# Editing a nanobody against a Sphingomonas DUF5615 protein

Target, a DUF5615 domain-containing protein from Sphingomonas: MLVVADENVSFLLVARLRGAGHEVDWIAESAPGIGDTDVLSRARAADAVLVTFDRDFGELVFVRGEQAPRNIIYSRLGRAEPDVAADLILSALAAGLPPGQMVTVTRSNVRFTDFPSGALNG

Starting nanobody: QVQLVESGGGLVQAGGSLRLSCAASGRTSSLKAMGWFRQAPGKERESVAAILLGEGYTHYADSVKGRFTISRDNSKNTVYLQMNSLKPEDTAVYYCAADRAGSSIRADGYDYWGQGTQVTVSS

A model of the two together, with the target as the first chain:
């Protein structure tokens, strides 16, 4: 899949995604320092899966009414468990990820939440 | 704690080569990544190359891609930077850095730093 990885996404996760055959636009490489709304817009324009460790992207879409990308994968595991986060994210992608959902990854579960209908207008 | 010691810097003519070494000691089993950064006088420190110690995946700055190669020898807890086709703009202090999380190619993501080794490329 085409993935946009937020700037603070780990090098290990990006490497694992690319090793599995995904095309990754990592903001730390391509556009360091851009704000969250610009990252979201970039993922939306590419119809990409946005991978992030930052809860703010969910807030932008669910609370602030920003238009969504194909998907958002938000991992709460962050830097603490990089291999576990990578395994869970890769499994979600390999199982098939229908467009229009946010995926929240924690140690104990993976939760899928549909975007609000207003966020899907593309 | 982890200590990093760089070696291999020096003076070289443009077009030449150098190989930098960075030996890690102490609690090295916790390290996930190592990398090289450089800083020229009056400039910000910039990423040069990084390697994931377990997987061997590498990353290079665009300015060095194709000329520099990072590699590792995990049995010696050492990474190397082979620098070929050197240019005067490669002149800088080169720093080794190590990271427990494998999280970043940027300087602010690295936990441990060496003292630096000078590389000077004459025209």

The target site combines helical residues (Phe11, Leu12, Ala15, Ala28, Glu29, Pro82, Asp83), Trp26 on a strand, and loop residues Glu7, Asn8, Ser10 and Arg79. Numbering runs sequentially along each chain, rather than by an antibody scheme. All structures and changes in binding here are predicted, not measured.

Each candidate is built on the baseline, the best design so far, and compared with it.

## 1. Arg106→Leu

Arg106, in the binder's CDR3, forms a salt bridge with target Glu7. The edit leaves predicted affinity about as is, so the baseline stays.

Leu106 rests against target Glu7 and Ala28, while binder Ile105 gains contact with Ala28 and Glu29. The added packing may offset the lost charge pair.

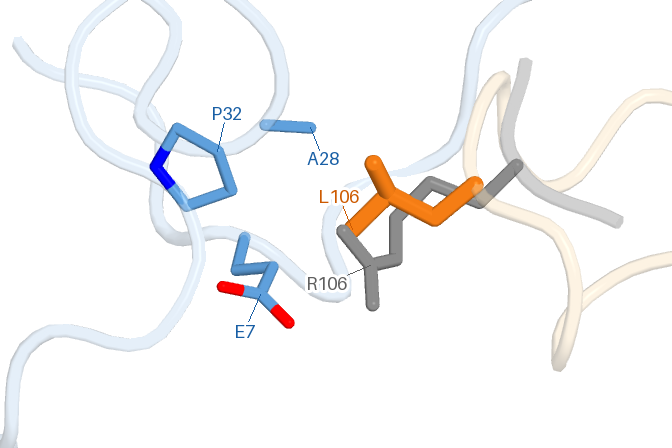
Arg106→Leu near target Glu7, Ala28 and Pro32, with the old side chain gray, the new one orange and target residues blue. In every panel, a dashed line is a polar contact in that particular model; a bond that most other predictions lack is treated as absent in the text.

## 2. Ser103→Pro

Ser103 in CDR3 touches target Ser10, hydrogen-bonds to Arg79 and pairs backbone to backbone with Phe11. The variant is predicted to bind more weakly than the baseline and is dropped.

It cannot be placed reliably on the target. Proline lacks a backbone NH and restricts the chain's shape, either of which could disturb the pairing.

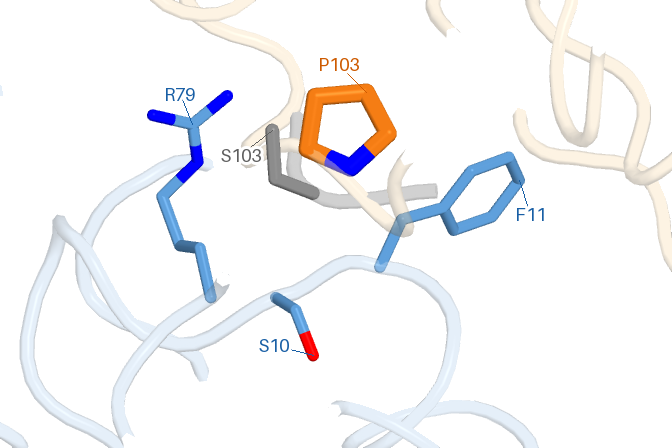
Ser103→Pro with target Ser10, Phe11 and Arg79.

## 3. Tyr57→Asn + Gly109→Gln

Tyr57 in CDR2 lies against target Phe11 and Ala15, and Gly109 in CDR3 only grazes Arg79. With both edits in place, the modelled binder outbinds the baseline and replaces it.

Asn57 keeps both partners, while Gln109 lies along Arg79 and adds a hydrogen bond involving the backbone. Binder Ile105 trades target Phe11 for Ala28, and binder His59 loses its packing against Glu29. The firmer hold on Arg79 is a plausible explanation, but neither edit is tested alone.

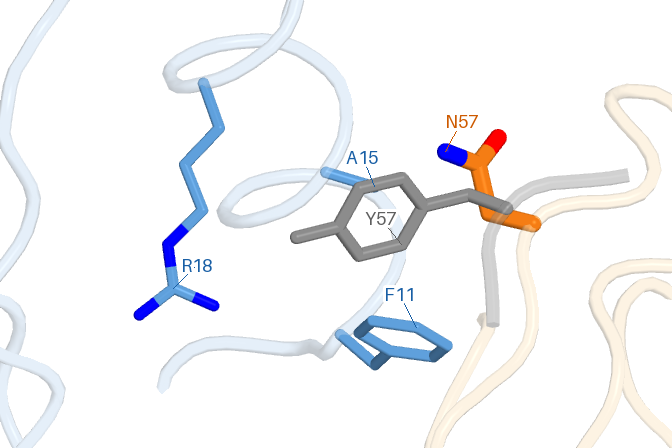
Tyr57→Asn with target Phe11, Ala15 and Arg18.

## 4. Ser103→Asp

In the new baseline, Ser103 hydrogen-bonds to target Arg79. The edit sharply impairs predicted binding and is discarded.

No dependable bound arrangement emerges. A carboxylate beside an arginine looks attractive, but this spot may be too tight for a larger, charged group.

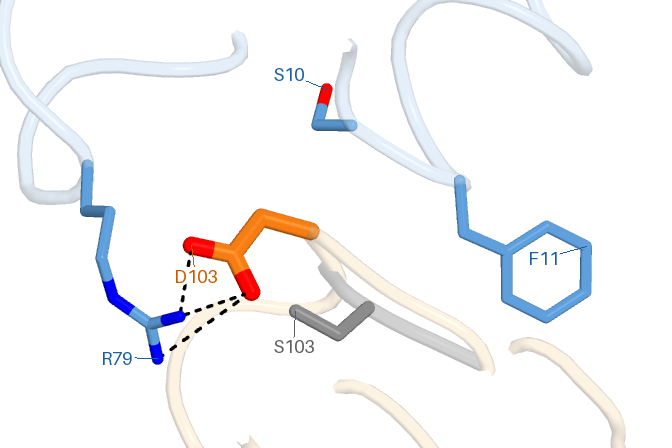
Ser103→Asp with target Ser10, Phe11 and Arg79.

## 5. Glu55→Tyr + Ser104→Val

Glu55 in CDR2 has a salt bridge to target Arg16, and Ser104 in CDR3 touches Phe11. Together, the edits barely alter computed affinity, and neither is kept.

Tyr55 spreads over target Leu12, Arg16 and Asp83, hydrogen-bonding to the last, while Val104 still touches Phe11. The new contacts may only repay the lost salt bridge.

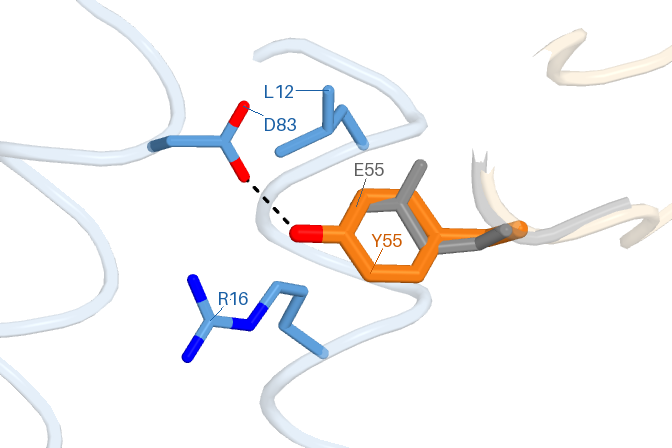
Glu55→Tyr with target Leu12, Arg16 and Asp83.

## 6. Ser103→Gly

This edit removes the side chain of Ser103, the residue hydrogen-bonded to target Arg79. In silico, affinity improves, and the candidate becomes the baseline.

Gly103 uses its backbone to hydrogen-bond with Arg79 and the Phe11 backbone, and binder His59 again leans on target Glu29. Glycine's small size and flexibility probably let the loop settle closer, which also fits the proline and aspartate results.

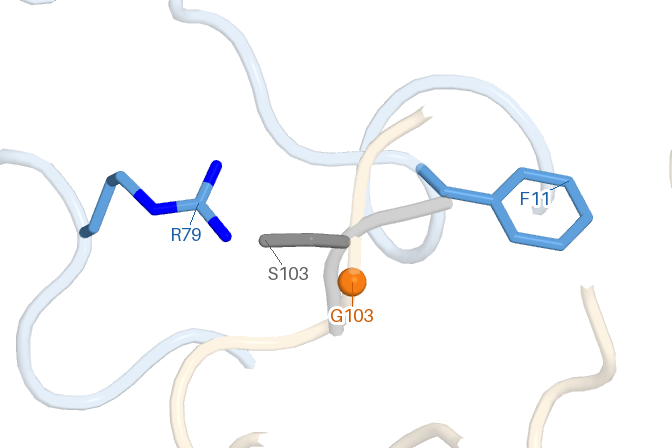
Ser103→Gly with target Phe11 and Arg79.

## 7. His59→Arg + Arg106→His

His59 in CDR2 touches target Phe11 and Glu29, hydrogen-bonding to the latter. Arg106 has a salt bridge to Glu7 and a hydrogen bond to Asn8. The pair leaves expected affinity roughly unchanged, and the baseline stands.

Arg59 meets target Phe11 and Trp26 instead of pairing with Glu29, and His106 hydrogen-bonds to Glu7 and Asn8. Binder Lys32 gains target Pro82, but binder Ala50 loses Phe11, and Ile105 loses Trp26 and Glu29. Gains and losses seem to cancel.

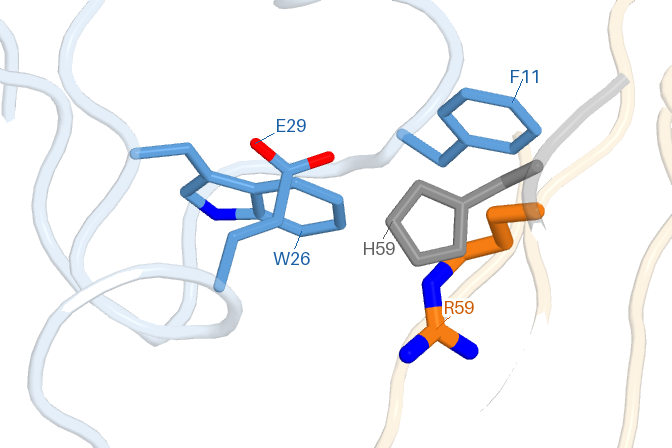
His59→Arg with target Phe11, Trp26 and Glu29.

## 8. Ala50→Leu

Ala50 in CDR2 offers just a methyl group to target Phe11. The leucine variant is predicted to bind tighter, so it takes over as the baseline.

Leu50 probably covers more of the aromatic ring, shielding it from water. Binder Asn57 also meets Phe11, Lys32 reaches target Pro82, and Ala101 gains a backbone hydrogen bond to Ser10. Gly103 gives up its bond to Arg79.

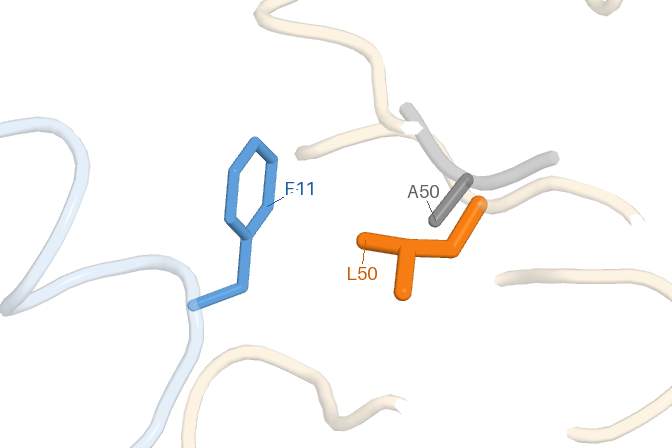
Ala50→Leu with target Phe11.

## 9. Lys32→Val

Lys32 in CDR1 rests on target Pro82 and forms a salt bridge with Asp83. With valine there, the binder roughly matches the baseline in the prediction, and lysine stays.

Val32 only brushes target Leu12 and Pro82. The backbone hydrogen bonds from binder Ala101 to Ser10 and from Gln109 to Arg79 also disappear. The contacts don't explain why these losses cost so little.

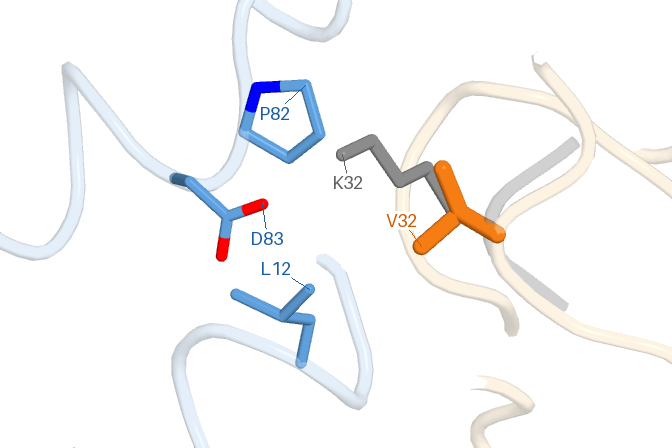
Lys32→Val with target Leu12, Pro82 and Asp83.

## 10. Ile105→Tyr

Ile105 in CDR3 nestles among target Trp26, Ala28 and Glu29. The edit is predicted to impair binding severely and is set aside.

Tyr105 keeps Trp26 and Ala28 but loses Glu29, and binder Arg106 no longer lies against Glu7. The long, rigid ring likely fits poorly and shifts the loop.

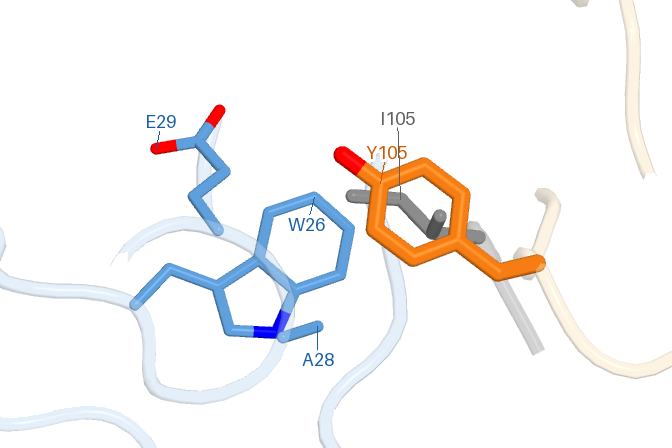
Ile105→Tyr with target Trp26, Ala28 and Glu29.

## 11. His59→Gln

His59 touches target Phe11 and hydrogen-bonds to Glu29. The change decreases the binder's computed affinity, so histidine remains.

Gln59 keeps Phe11 but misses the hydrogen bond. That loss may matter, although arginine also lacks the bond in candidate 7, where contact with Trp26 or the accompanying edit could compensate.

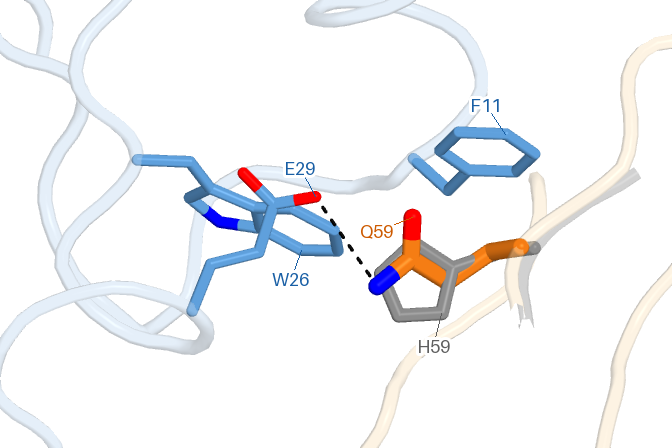
His59→Gln with target Phe11, Trp26 and Glu29.

## 12. Asn57→Tyr + Gln109→Glu

Asn57 touches target Phe11 and Ala15, while Gln109 lies along Arg79 and hydrogen-bonds to it. In silico, affinity declines, and both edits are dropped.

Tyr57 keeps the same partners. Glu109 swaps the hydrogen bonding for a salt bridge with Arg79, and binder Glu55 gains one with target Arg16. The charge pairs may be worth less than glutamine's bonds, or the restored tyrosine may be the problem.

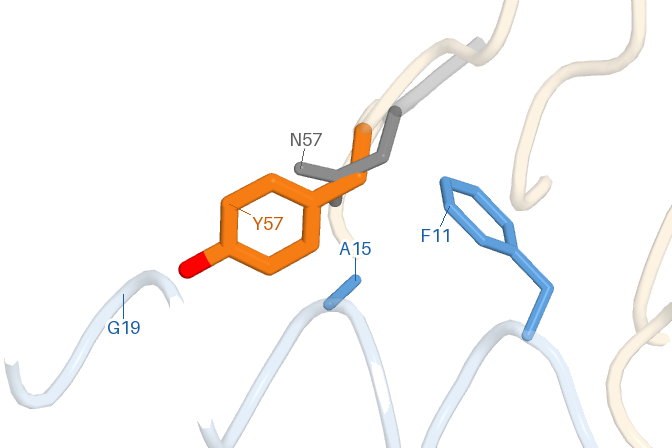
Asn57→Tyr with target Phe11, Ala15 and Gly19.

## 13. Gly103→Ser + Ile105→Trp

Gly103 pairs with the backbone of target Phe11, and Ile105 contacts Trp26, Ala28 and Glu29. The combination greatly weakens predicted affinity and is not kept.

The bound geometry is too uncertain to read contacts from. Both edits are suspect, since one undoes an earlier gain and the other puts a big ring where tyrosine fares badly.

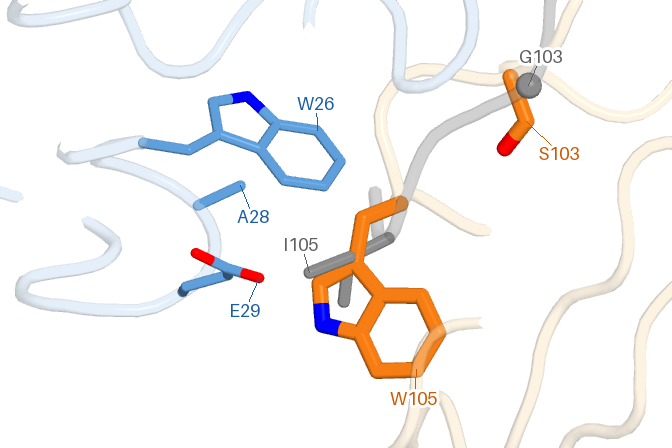
Ile105→Trp + Gly103→Ser with target Trp26, Ala28 and Glu29.

## 14. Leu52→Val + Arg106→Pro

Leu52 in CDR2 covers target Phe11 and Leu12, and Arg106 lies against Glu7. The variant is expected to bind more weakly, so the baseline holds.

Both new residues keep those partners, but backbone hydrogen bonds vanish between binder Gly102 and target Phe11, and between Gln109 and Arg79. Proline may distort CDR3, or the shorter valine may change how the binder sits.

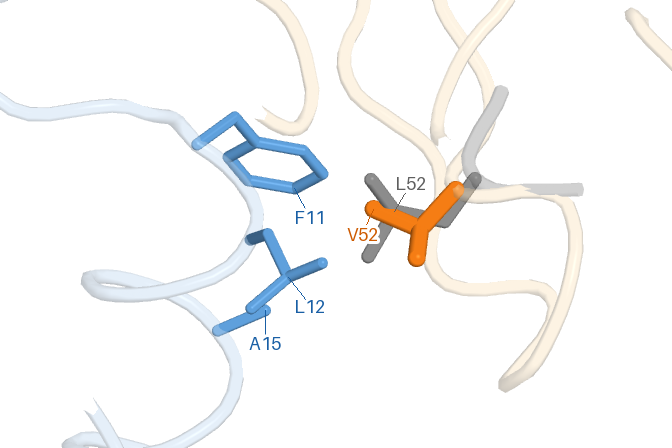
Leu52→Val with target Phe11, Leu12 and Ala15.

## 15. Ala101→Asp + Arg106→His

Ala101 in CDR3 touches target Arg79 and makes a backbone hydrogen bond to Ser10, while Arg106 contacts Glu7. With these edits, the modelled binder falls far short of the baseline and is discarded.

Asp101 touches Arg79 without forming a salt bridge and loses the Ser10 bond, while His106 hydrogen-bonds to Glu7. Binder Lys32 loses Pro82, Ile105 loses Glu29, and Gln109 loses its backbone bond to Arg79. His106 is tolerated in candidate 7, which casts suspicion on aspartate without isolating it.

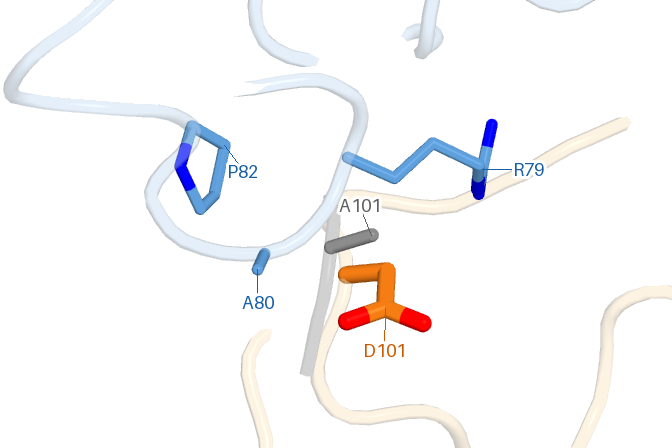
Ala101→Asp with target Arg79, Ala80 and Pro82.

## 16. Leu52→Ser

Leu52 makes hydrophobic contact with target Phe11 and Leu12. The edit is predicted to impair binding heavily, so leucine stays.

Ser52 hardly reaches Phe11. Binder Asn57 loses Phe11 and Ala101 its bond to Ser10, though Glu55 gains a salt bridge to target Arg16. A small polar side chain probably leaves this greasy patch poorly covered.

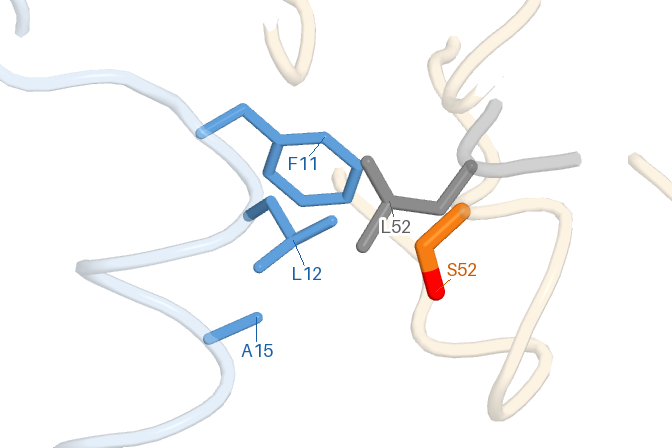
Leu52→Ser with target Phe11, Leu12 and Ala15.

## The best design

Candidate 8 is best overall, carrying Ala50→Leu + Tyr57→Asn + Ser103→Gly + Gly109→Gln. It is predicted to bind far better than the starting nanobody, with a confidently modelled interface.

Final sequence: QVQLVESGGGLVQAGGSLRLSCAASGRTSSLKAMGWFRQAPGKERESVALILLGEGNTHYADSVKGRFTISRDNSKNTVYLQMNSLKPEDTAVYYCAADRAGGSIRADQYDYWGQGTQVTVSS

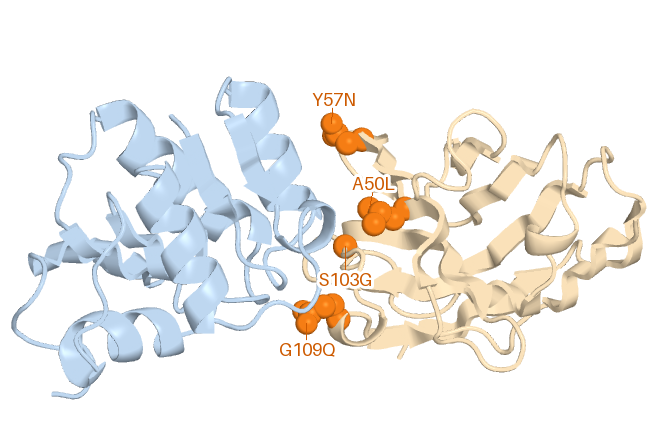
The final complex, target pale blue and binder pale orange, with side chains that differ from the start as orange spheres.

## What this target wants

The predictions favor hydrophobic cover for target Phe11 and Leu12, supplied by leucines at binder positions 50 and 52. They favor a compact CDR3, with Ala101, Gly102 and Gly103 making backbone hydrogen bonds along target Ser10 to Leu12. Binder Ile105 suits the surface formed by Trp26, Ala28 and Glu29, and His59 supplies a hydrogen bond to Glu29.

At target Arg79, the favored arrangement is a hydrogen-bonding Gln109 alongside the binder's existing Asp99 salt bridge, although Gln109 shows its benefit only together with Asn57. Binder positions 32, 55 and 106 appear more forgiving.

The models argue against proline or aspartate at binder position 103, large aromatics at 105, glutamine at 59 and serine at 52. Extra acids near Arg79 also look unpromising, as every candidate that adds one loses predicted affinity.